# Shaping a nanobody against SecB

A glutamate stands out from a β-strand of the protein-export chaperone SecB, from Gammaproteobacteria, and a loop of our starting nanobody folds around it. What does the surrounding surface ask of a binder?

The target sequence: MKLKLKSTIARKLVLIPSNEVADFENKEDFGFGFSPAFPESESNTFMVIFEAKIKVENTHLLEITYDALFETDEDVNDKFKESCFPEVNAPAIAFPYMRAFISTFLLNAGYEPIMLPSINFSALYNDR

The starting nanobody: QVQLVESGGGLVQAGGSLRLSCAASGSNSSFFRMGWYRQAPGKQRELVAAILNSDFTIYADSVKGRFTLSRDNAKNTVYLQMNSLKPEDTAVYYCNVQSIGSYWGQGTQVTVSS

Structure prediction before any mutation:
């Protein structure tokens, strides 16, 4: 099974001053989640959706929804959906693109760029 | 340190309903993905349903239309409403919550008799 990252899009991107964020002081500096999303009909494509919140210079909260569209060399069937590919391989391929996007966005917005940490998606999946 | 309290499992006849809940407590961490996995005897653990902070929800095809996942962010609690239960749904159900790390409950048994 081969995965090809076809495109990415920042579907939601919001930078909010800390005084407009409830309970800002107690929030973590970085948190994220992700999920695969599969089309209703049979296809050789699927998406990985990332959602993240990042504190920026302790003065702002960055909220982002980042979608990564993948193409597969075989159909996205039930066996594939239950495999590690959408939960490990795909997010591992896409996450560095989101990292780079966030760093570049912050630089262009006048902030110090933030380098998101490396994520072990295999560990997240296999922690059973 | 995160602790998960699962409840709602048990024995039910086919066609019946159960509601699982999982409350996360401990650290001040926000959980960006919450959900349920299940493992039947002799089978691998499989995703049942997961919900993101935005309420985006994914379901295994085998449970779509029968199971509904929801969350209460104020209580850090996720709920799985299981309707139209089948014997094939018999498994140990595990709560899972994620941020940068992943945390698992001890599991709750769901048994569906024919």
């Amino acid at each position: 099974m081969k995965l090809k990252l076809k495109s990415t899009i920042a579907r939601k991107l919001v930078l909010i001053p800390s005084n407009e964020v409830a309970d800002f002081e107690n929030k973590e500096d970085f948190g994220f989640g992700f999920s695969p999303a599969f089309p209703e009909s049979e296809s050789n494509t699927f998406m990985v959706i990332f959602e993240a919140k990042i504190k920026v210079e302790n003065t702002h909260l960055l909220e982002i929804t980042y979608d990564a569209l993948f193409e597969t060399d075989e159909d996205v069937n039930d066996k594939f959906k239950e495999s590690c590919f959408p939960e490990v391989n795909a997010p591992a391929i896409a996450f560095p693109y989101m990292r780079a996007f966030i760093s570049t966005f912050l630089l262009n917005a006048g902030y110090e760029p933030i380098m998101l940490p490396s994520i072990n998606f295999s560990a997240l999946y296999n922690d059973r | 340190q995160v602790q998960l309290v699962e409840s709602g499992g048990g024995l039910v006849q086919a066609g019946g309903s159960l509601r699982l809940s999982c409350a996360a407590s401990g650290s001040n961490s926000s959980f960006f993905r919450m959900g349920w996995y299940r493992q039947a005897p002799g089978k691998q653990r499989e995703l049942v349903a997961a919900i993101l902070n935005s309420d985006f929800t994914i379901y295994a095809d085998s449970v779509k239309g029968r199971f509904t996942l929801s969350r209460d962010n104020a209580k850090n609690t996720v709920y799985l409403q299981m309707n139209s239960l089948k014997p094939e749904d018999t498994a140990v159900y595990y709560c899972n919550v994620q941020s940068i790390g992943s945390y698992w409950g001890q599991g709750t048994q769901v048994t569906v008799s024919s």

All structures and binding outcomes here come from computation, and none has been measured. Numbering runs sequentially along each chain, without an antibody scheme.

That glutamate is SecB's Glu51, and the loop is the binder's CDR2. CDR1 and CDR3 also meet a target strand running from Phe30 to Ala37. Each variant is made from, and compared with, the best design so far, called the parent sequence. Edits are always to the binder.

## 1. Phe56 to Asp

Phe56 in CDR2 rests against SecB's Ser35, Ala37 and Ile49. What happens when a small acid replaces the ring?

Result: The variant is predicted to bind worse. Asp56 forms a salt bridge with target Arg11, but gives up the ring's packing and sits near the negative charge of target Glu51. Those costs probably outweigh the new ion pair.

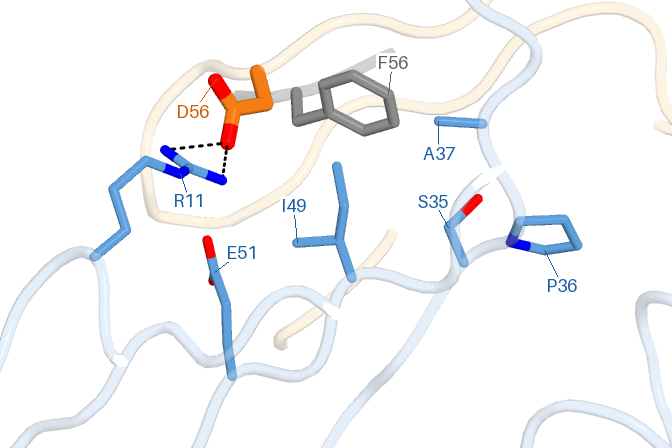
Phe56 to Asp, with the old side chain gray, the new one orange, and target residues including Arg11, Ile49 and Glu51 blue. Only one of the repeated predictions is pictured each time, with dashes for its possible hydrogen bonds; only those that persist from model to model count as bonds in the text.

## 2. Arg33 to Lys

Arg33 in CDR1 forms a salt bridge with target Glu87 and a hydrogen bond to the backbone of target Phe34. Is one positive side chain as good as another?

Result: The modelled interface deteriorates sharply, leaving no reliable pose. Lysine keeps the charge, but may lack the reach and the spread of donors that let arginine serve both partners.

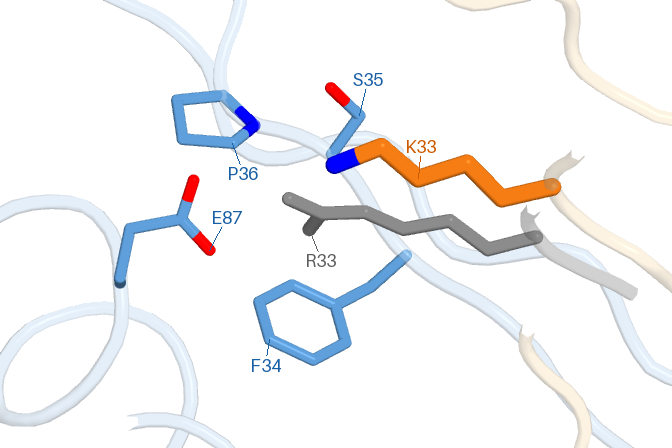
Arg33 to Lys, beside target Phe34 and Glu87.

## 3. Ser29 to Arg

Ser29 in CDR1 hydrogen-bonds to target Glu28. How does a long, positive side chain fare beside this acid?

Result: Predicted binding is far worse, and the nanobody cannot be placed with confidence. Opposite charges attract, but arginine may be too long for the space serine occupies.

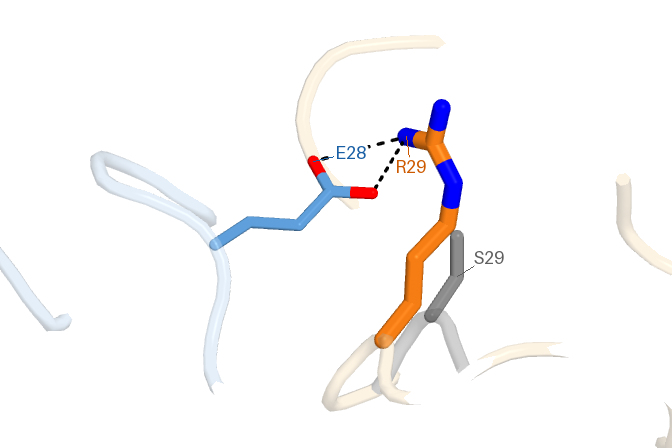
Ser29 to Arg, beside target Glu28.

## 4. Ile100 to Tyr

Ile100 in CDR3 leans on target Phe30. Would that aromatic ring prefer an aromatic partner?

Result: The edit is predicted to diminish binding greatly. With no dependable pose to inspect, we can only suspect that the longer, rigid tyrosine crowds the approach to the strand.

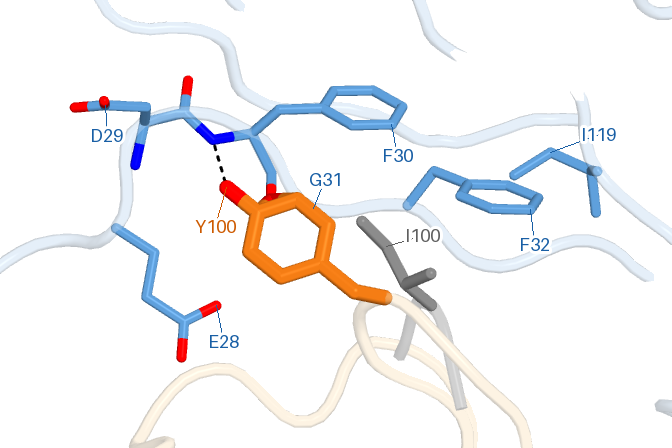
Ile100 to Tyr, with target Phe30, Phe32 and Ile119.

## 5. Ser102 to Ile

Ser102 in CDR3 touches Leu124 on a target helix. What does a hydrophobic side chain do next to this leucine?

Result: This variant is predicted to bind far worse, and its position on SecB becomes uncertain. Isoleucine's branched bulk might distort the loop, though there are no contacts to confirm it.

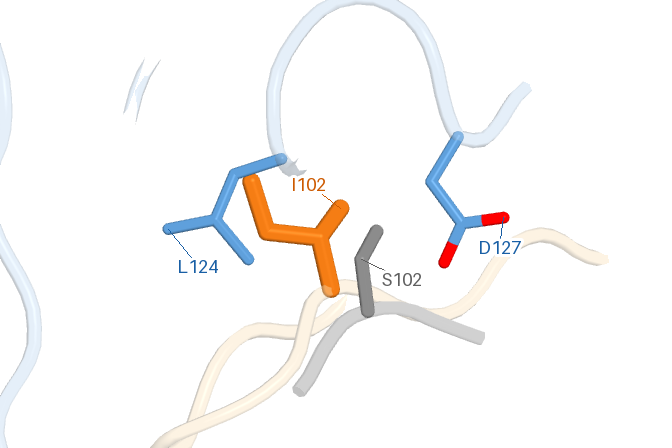
Ser102 to Ile, near target Leu124 and Asp127.

## 6. Phe56 to Tyr

Phe56 still lies over target Ser35, Ala37 and Ile49. How much difference can an added hydroxyl make?

Result: The modelled interface improves greatly, and Tyr56 enters the parent sequence. The ring keeps its partners and adds a hydrogen bond to the backbone of target Pro36. Elsewhere, binder Ser99 bonds to the backbone of target Phe32 and binder Tyr37 meets target Arg128, while binder Ser102 leaves target Leu124. Adding polar contacts while preserving the ring's packing is the likely benefit.

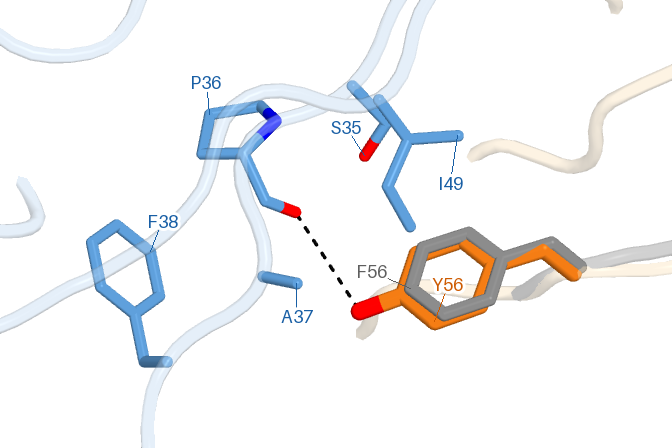
Phe56 to Tyr, against target Ser35, Pro36, Ala37 and Ile49.

## 7. Ser99 to Ile

Ser99 in CDR3 now hydrogen-bonds to the backbone of target Phe32. Can nonpolar bulk do the job of its hydroxyl?

Result: Binding is predicted to fall steeply, and no convincing pose emerges. An isoleucine side chain cannot form hydrogen bonds, which suggests that this stretch of backbone needs a polar partner.

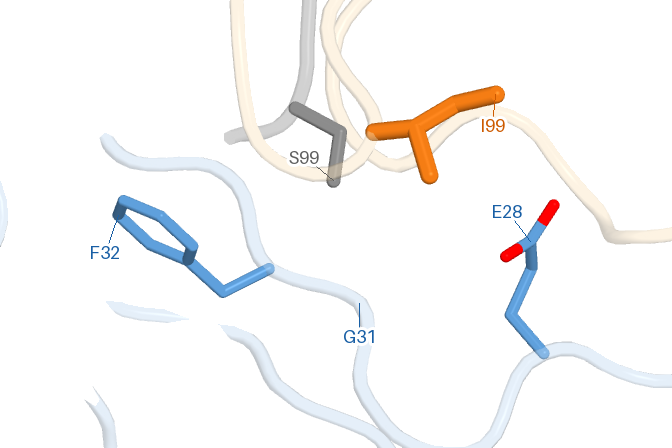
Ser99 to Ile, with target Glu28, Gly31 and Phe32.

## 8. Phe32 to Leu

The binder's Phe32, in CDR1, covers SecB's Gly31, Phe32, Ala52 and Lys53. Does this position need a ring?

Result: Predicted binding is about unchanged, and the parent sequence keeps phenylalanine. Leucine reaches the same residues plus target Glu51, although binder Ile58 and Ile100 lose some packing. A branched hydrophobic side chain apparently covers this patch adequately.

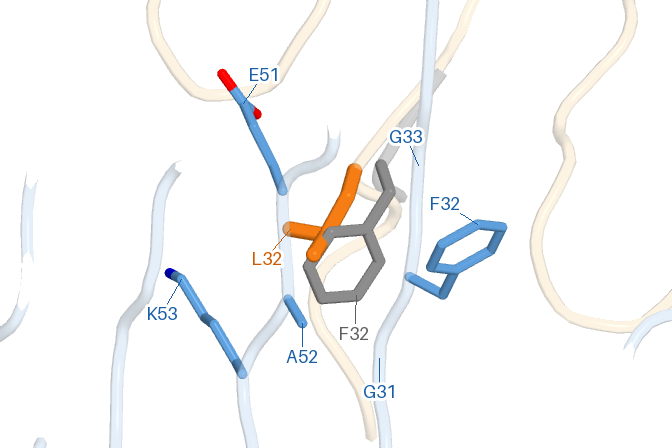
Binder Phe32 to Leu, over target Gly31, Phe32, Glu51, Ala52 and Lys53.

## 9. Ser27 to Gly

Ser27 in CDR1 has no lasting contact with SecB. Does removing its side chain matter?

Result: The edit is predicted to diminish binding. Glycine makes no stable contact either, so the contacts do not explain the loss. A more flexible loop, costlier to hold in place, is one possibility.

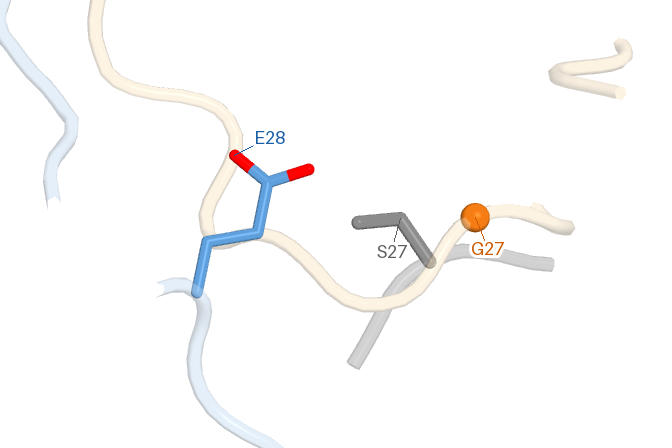
Ser27 to Gly, with target Glu28.

## 10. Leu52 to Ala

Leu52 in CDR2 sits against target Gly33, Phe34, Ser35 and Glu51 in the starting complex. What follows from trimming it to a methyl group?

Result: The variant is predicted to bind much worse, with no trustworthy placement. Leucine spans neighbouring strands, and alanine probably leaves a gap over them.

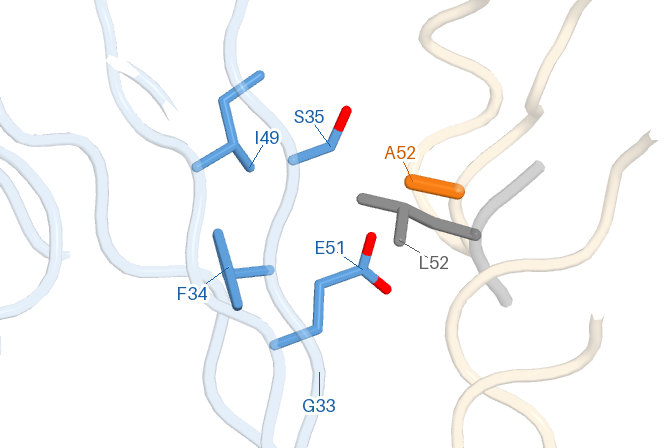
Leu52 to Ala, with target Gly33, Phe34, Ser35 and Glu51.

## 11. Ser99 to Asn

Return to Ser99 and its bond to the backbone of target Phe32. How does an amide compare with a hydroxyl?

Result: The edit is predicted to boost binding, and Asn99 is carried forward. It keeps that bond and adds one to target Glu28, while binder Ile100 pairs backbone to backbone with target Phe32. Binder Tyr37, Tyr56 and Ile58 give up some packing. Unlike isoleucine, asparagine can donate and accept hydrogen bonds, which plausibly fastens CDR3 along the strand.

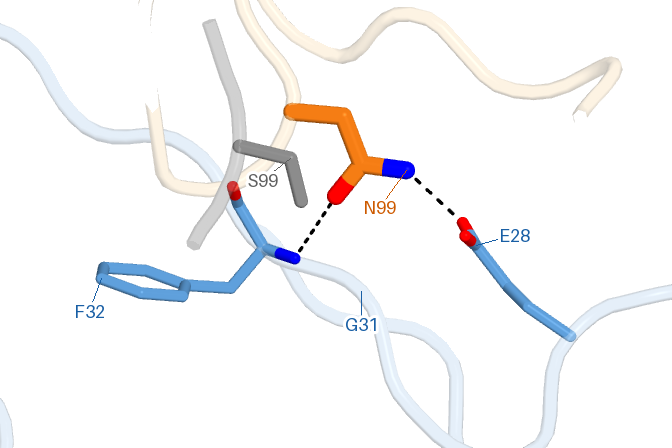
Ser99 to Asn, beside target Glu28, Gly31 and Phe32.

## 12. Gly101 to Leu

Gly101 in CDR3 only grazes target Leu124. What if we give it a hydrophobic side chain?

Result: The modelled interface deteriorates greatly. Leu101 still hardly reaches target Leu124, and binder Gln98 actually gains contacts with target Phe34. The contacts leave the loss unexplained, but the loop may need a backbone shape that favors glycine.

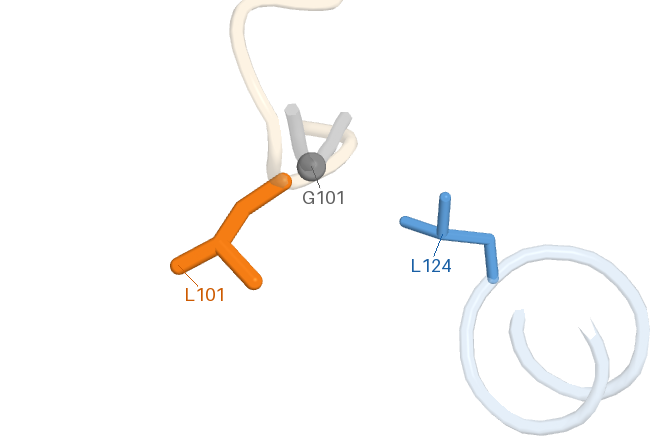
Gly101 to Leu, near target Leu124.

## 13. Tyr56 to Lys

In the parent sequence, Tyr56 now rests on target Ala37 and Ile49. Can a flexible, positive chain take its place?

Result: Expected binding drops sharply, and the pose is unresolved. Both charges have now fared worse than a ring here, so this nonpolar patch seems to prefer a broad, uncharged face.

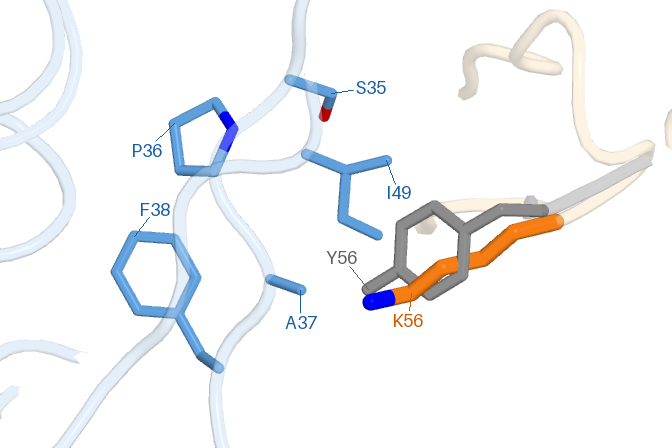
Tyr56 to Lys, laid onto the earlier design's pose, with target Ala37 and Ile49.

## 14. Gln98 to Arg

Gln98 in CDR3 lightly brushes target Phe34 and Arg128. How is a positive charge received here?

Result: The variant is predicted to bind far worse and finds no well-defined pose. Arginine may crowd the site or be repelled by target Arg128, which already has binder Arg33 nearby.

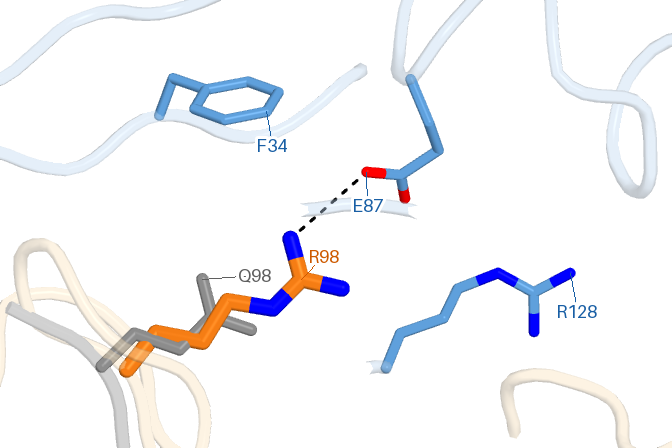
Gln98 to Arg, among target Phe34, Glu87 and Arg128.

## 15. Ser54 to Ile

Ser54 in CDR2 hydrogen-bonds to target Glu51 through both backbone and side chain. What does a larger, nonpolar residue change?

Result: A large loss of binding is predicted, with no credible arrangement of the complex. The likely cause is that isoleucine removes the hydroxyl and puts hydrocarbon against a charged carboxylate.

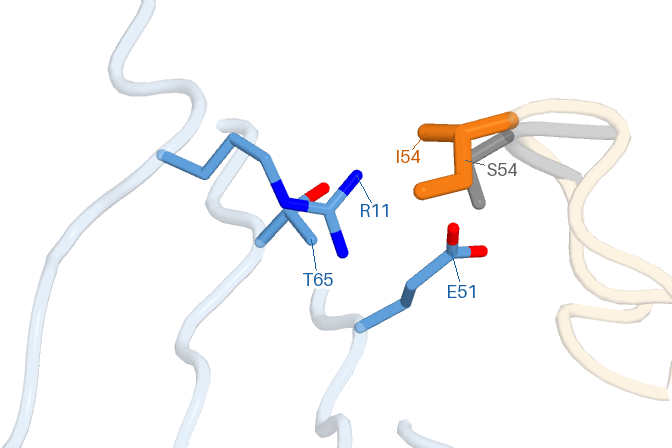
Ser54 to Ile, with target Arg11, Glu51 and Thr65.

## 16. Phe32 to Met

The binder's Phe32 now spans target Gly31 through Gly33 and Glu51 through Lys53. Will methionine behave as leucine does?

Result: The modelled interface deteriorates. Methionine keeps these partners except Gly33, but binder Ile100 loses its packing and backbone bond with target Phe32. New packing elsewhere apparently does not compensate. A flexible, unbranched chain may support CDR3 less well than phenylalanine or leucine.

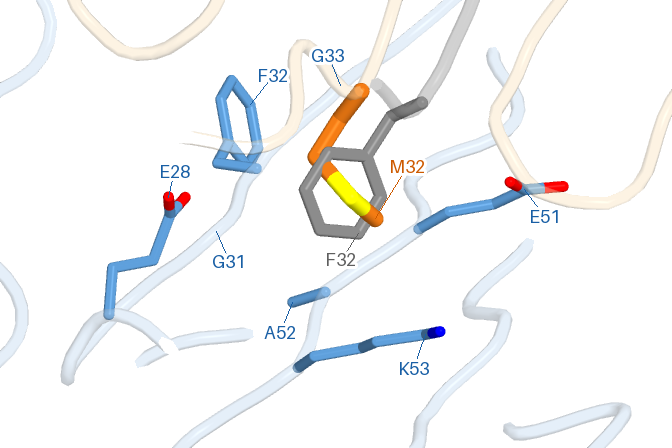
Binder Phe32 to Met, over target Gly31 through Gly33 and Glu51 through Lys53.

## 17. Ser30 to Trp

Ser30 in CDR1 makes only glancing contact with target Glu28 and Lys53. What happens with the largest side chain of all?

Result: This variant is predicted to bind better and becomes the parent sequence. Trp30 lies against target Lys27, Glu28, Lys53 and Leu61, and hydrogen-bonds to the backbone of that glutamate. The backbones of binder Asn28 and Ser29 gain bonds to target Glu28 and Lys27, respectively. The indole probably covers unused surface, since even lysines offer a stretch of hydrocarbon.

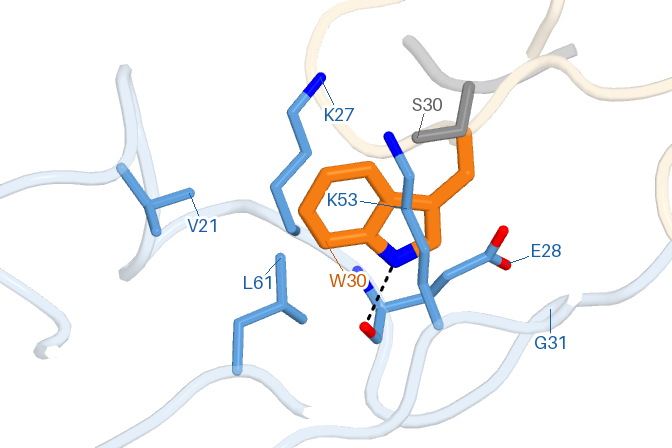
Ser30 to Trp, among target Lys27, Glu28, Lys53 and Leu61.

## 18. Trp30 to Tyr

Trp30 contacts target Lys27, Glu28, Lys53 and Leu61. How does a smaller aromatic compare?

Result: The modelled interface holds about level, so Trp30 stays. Tyrosine loses target Leu61 but keeps the other partners and hydrogen-bonds with target Glu28. Binder Asn28 and Asn53 gain contacts with target Asn26 and Glu51, respectively. Either polar aromatic appears to suit this patch.

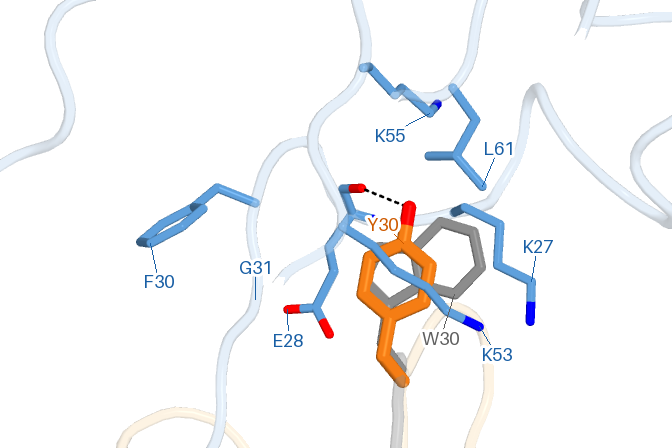
Trp30 to Tyr, with target Lys27, Glu28, Lys53 and Leu61.

## What does SecB want from a binder?

The best design overall: QVQLVESGGGLVQAGGSLRLSCAASGSNSWFFRMGWYRQAPGKQRELVAAILNSDYTIYADSVKGRFTLSRDNAKNTVYLQMNSLKPEDTAVYYCNVQNIGSYWGQGTQVTVSS

It carries Ser30 to Trp, Phe56 to Tyr and Ser99 to Asn. It is predicted to bind far better than the start, and its interface is modelled with confidence.

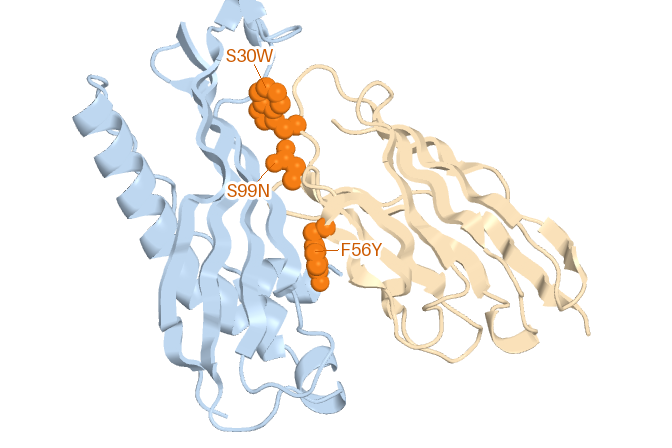
The final complex, with SecB pale blue, the binder pale orange, and side chains that differ from the start as orange spheres.

The predictions favor broad side chains over SecB's strands and the adjoining loop. Binder position 30 suits tryptophan or tyrosine, position 32 phenylalanine or leucine, and position 52 the bulk of leucine. Position 56 suits a ring, preferably tyrosine, although its bond to target Pro36 does not persist in the final model.

They also favor closely fitted polar groups: binder Arg33 for target Glu87 and the Phe34 backbone, binder Ser54 for target Glu51, and binder Asn99 for target Glu28 and the Phe32 backbone. Binder Ile100 adds packing and backbone pairing along that strand.

They disfavor charge at binder position 56, arginine at 29 or 98, lysine at 33, methionine at 32, glycine at 27, isoleucine at 54 or 99, and the bulkier residues tried at 100 through 102. On this surface, the predicted gains come from edits that preserve what a residue already touches and add a hydrogen bond or further packing.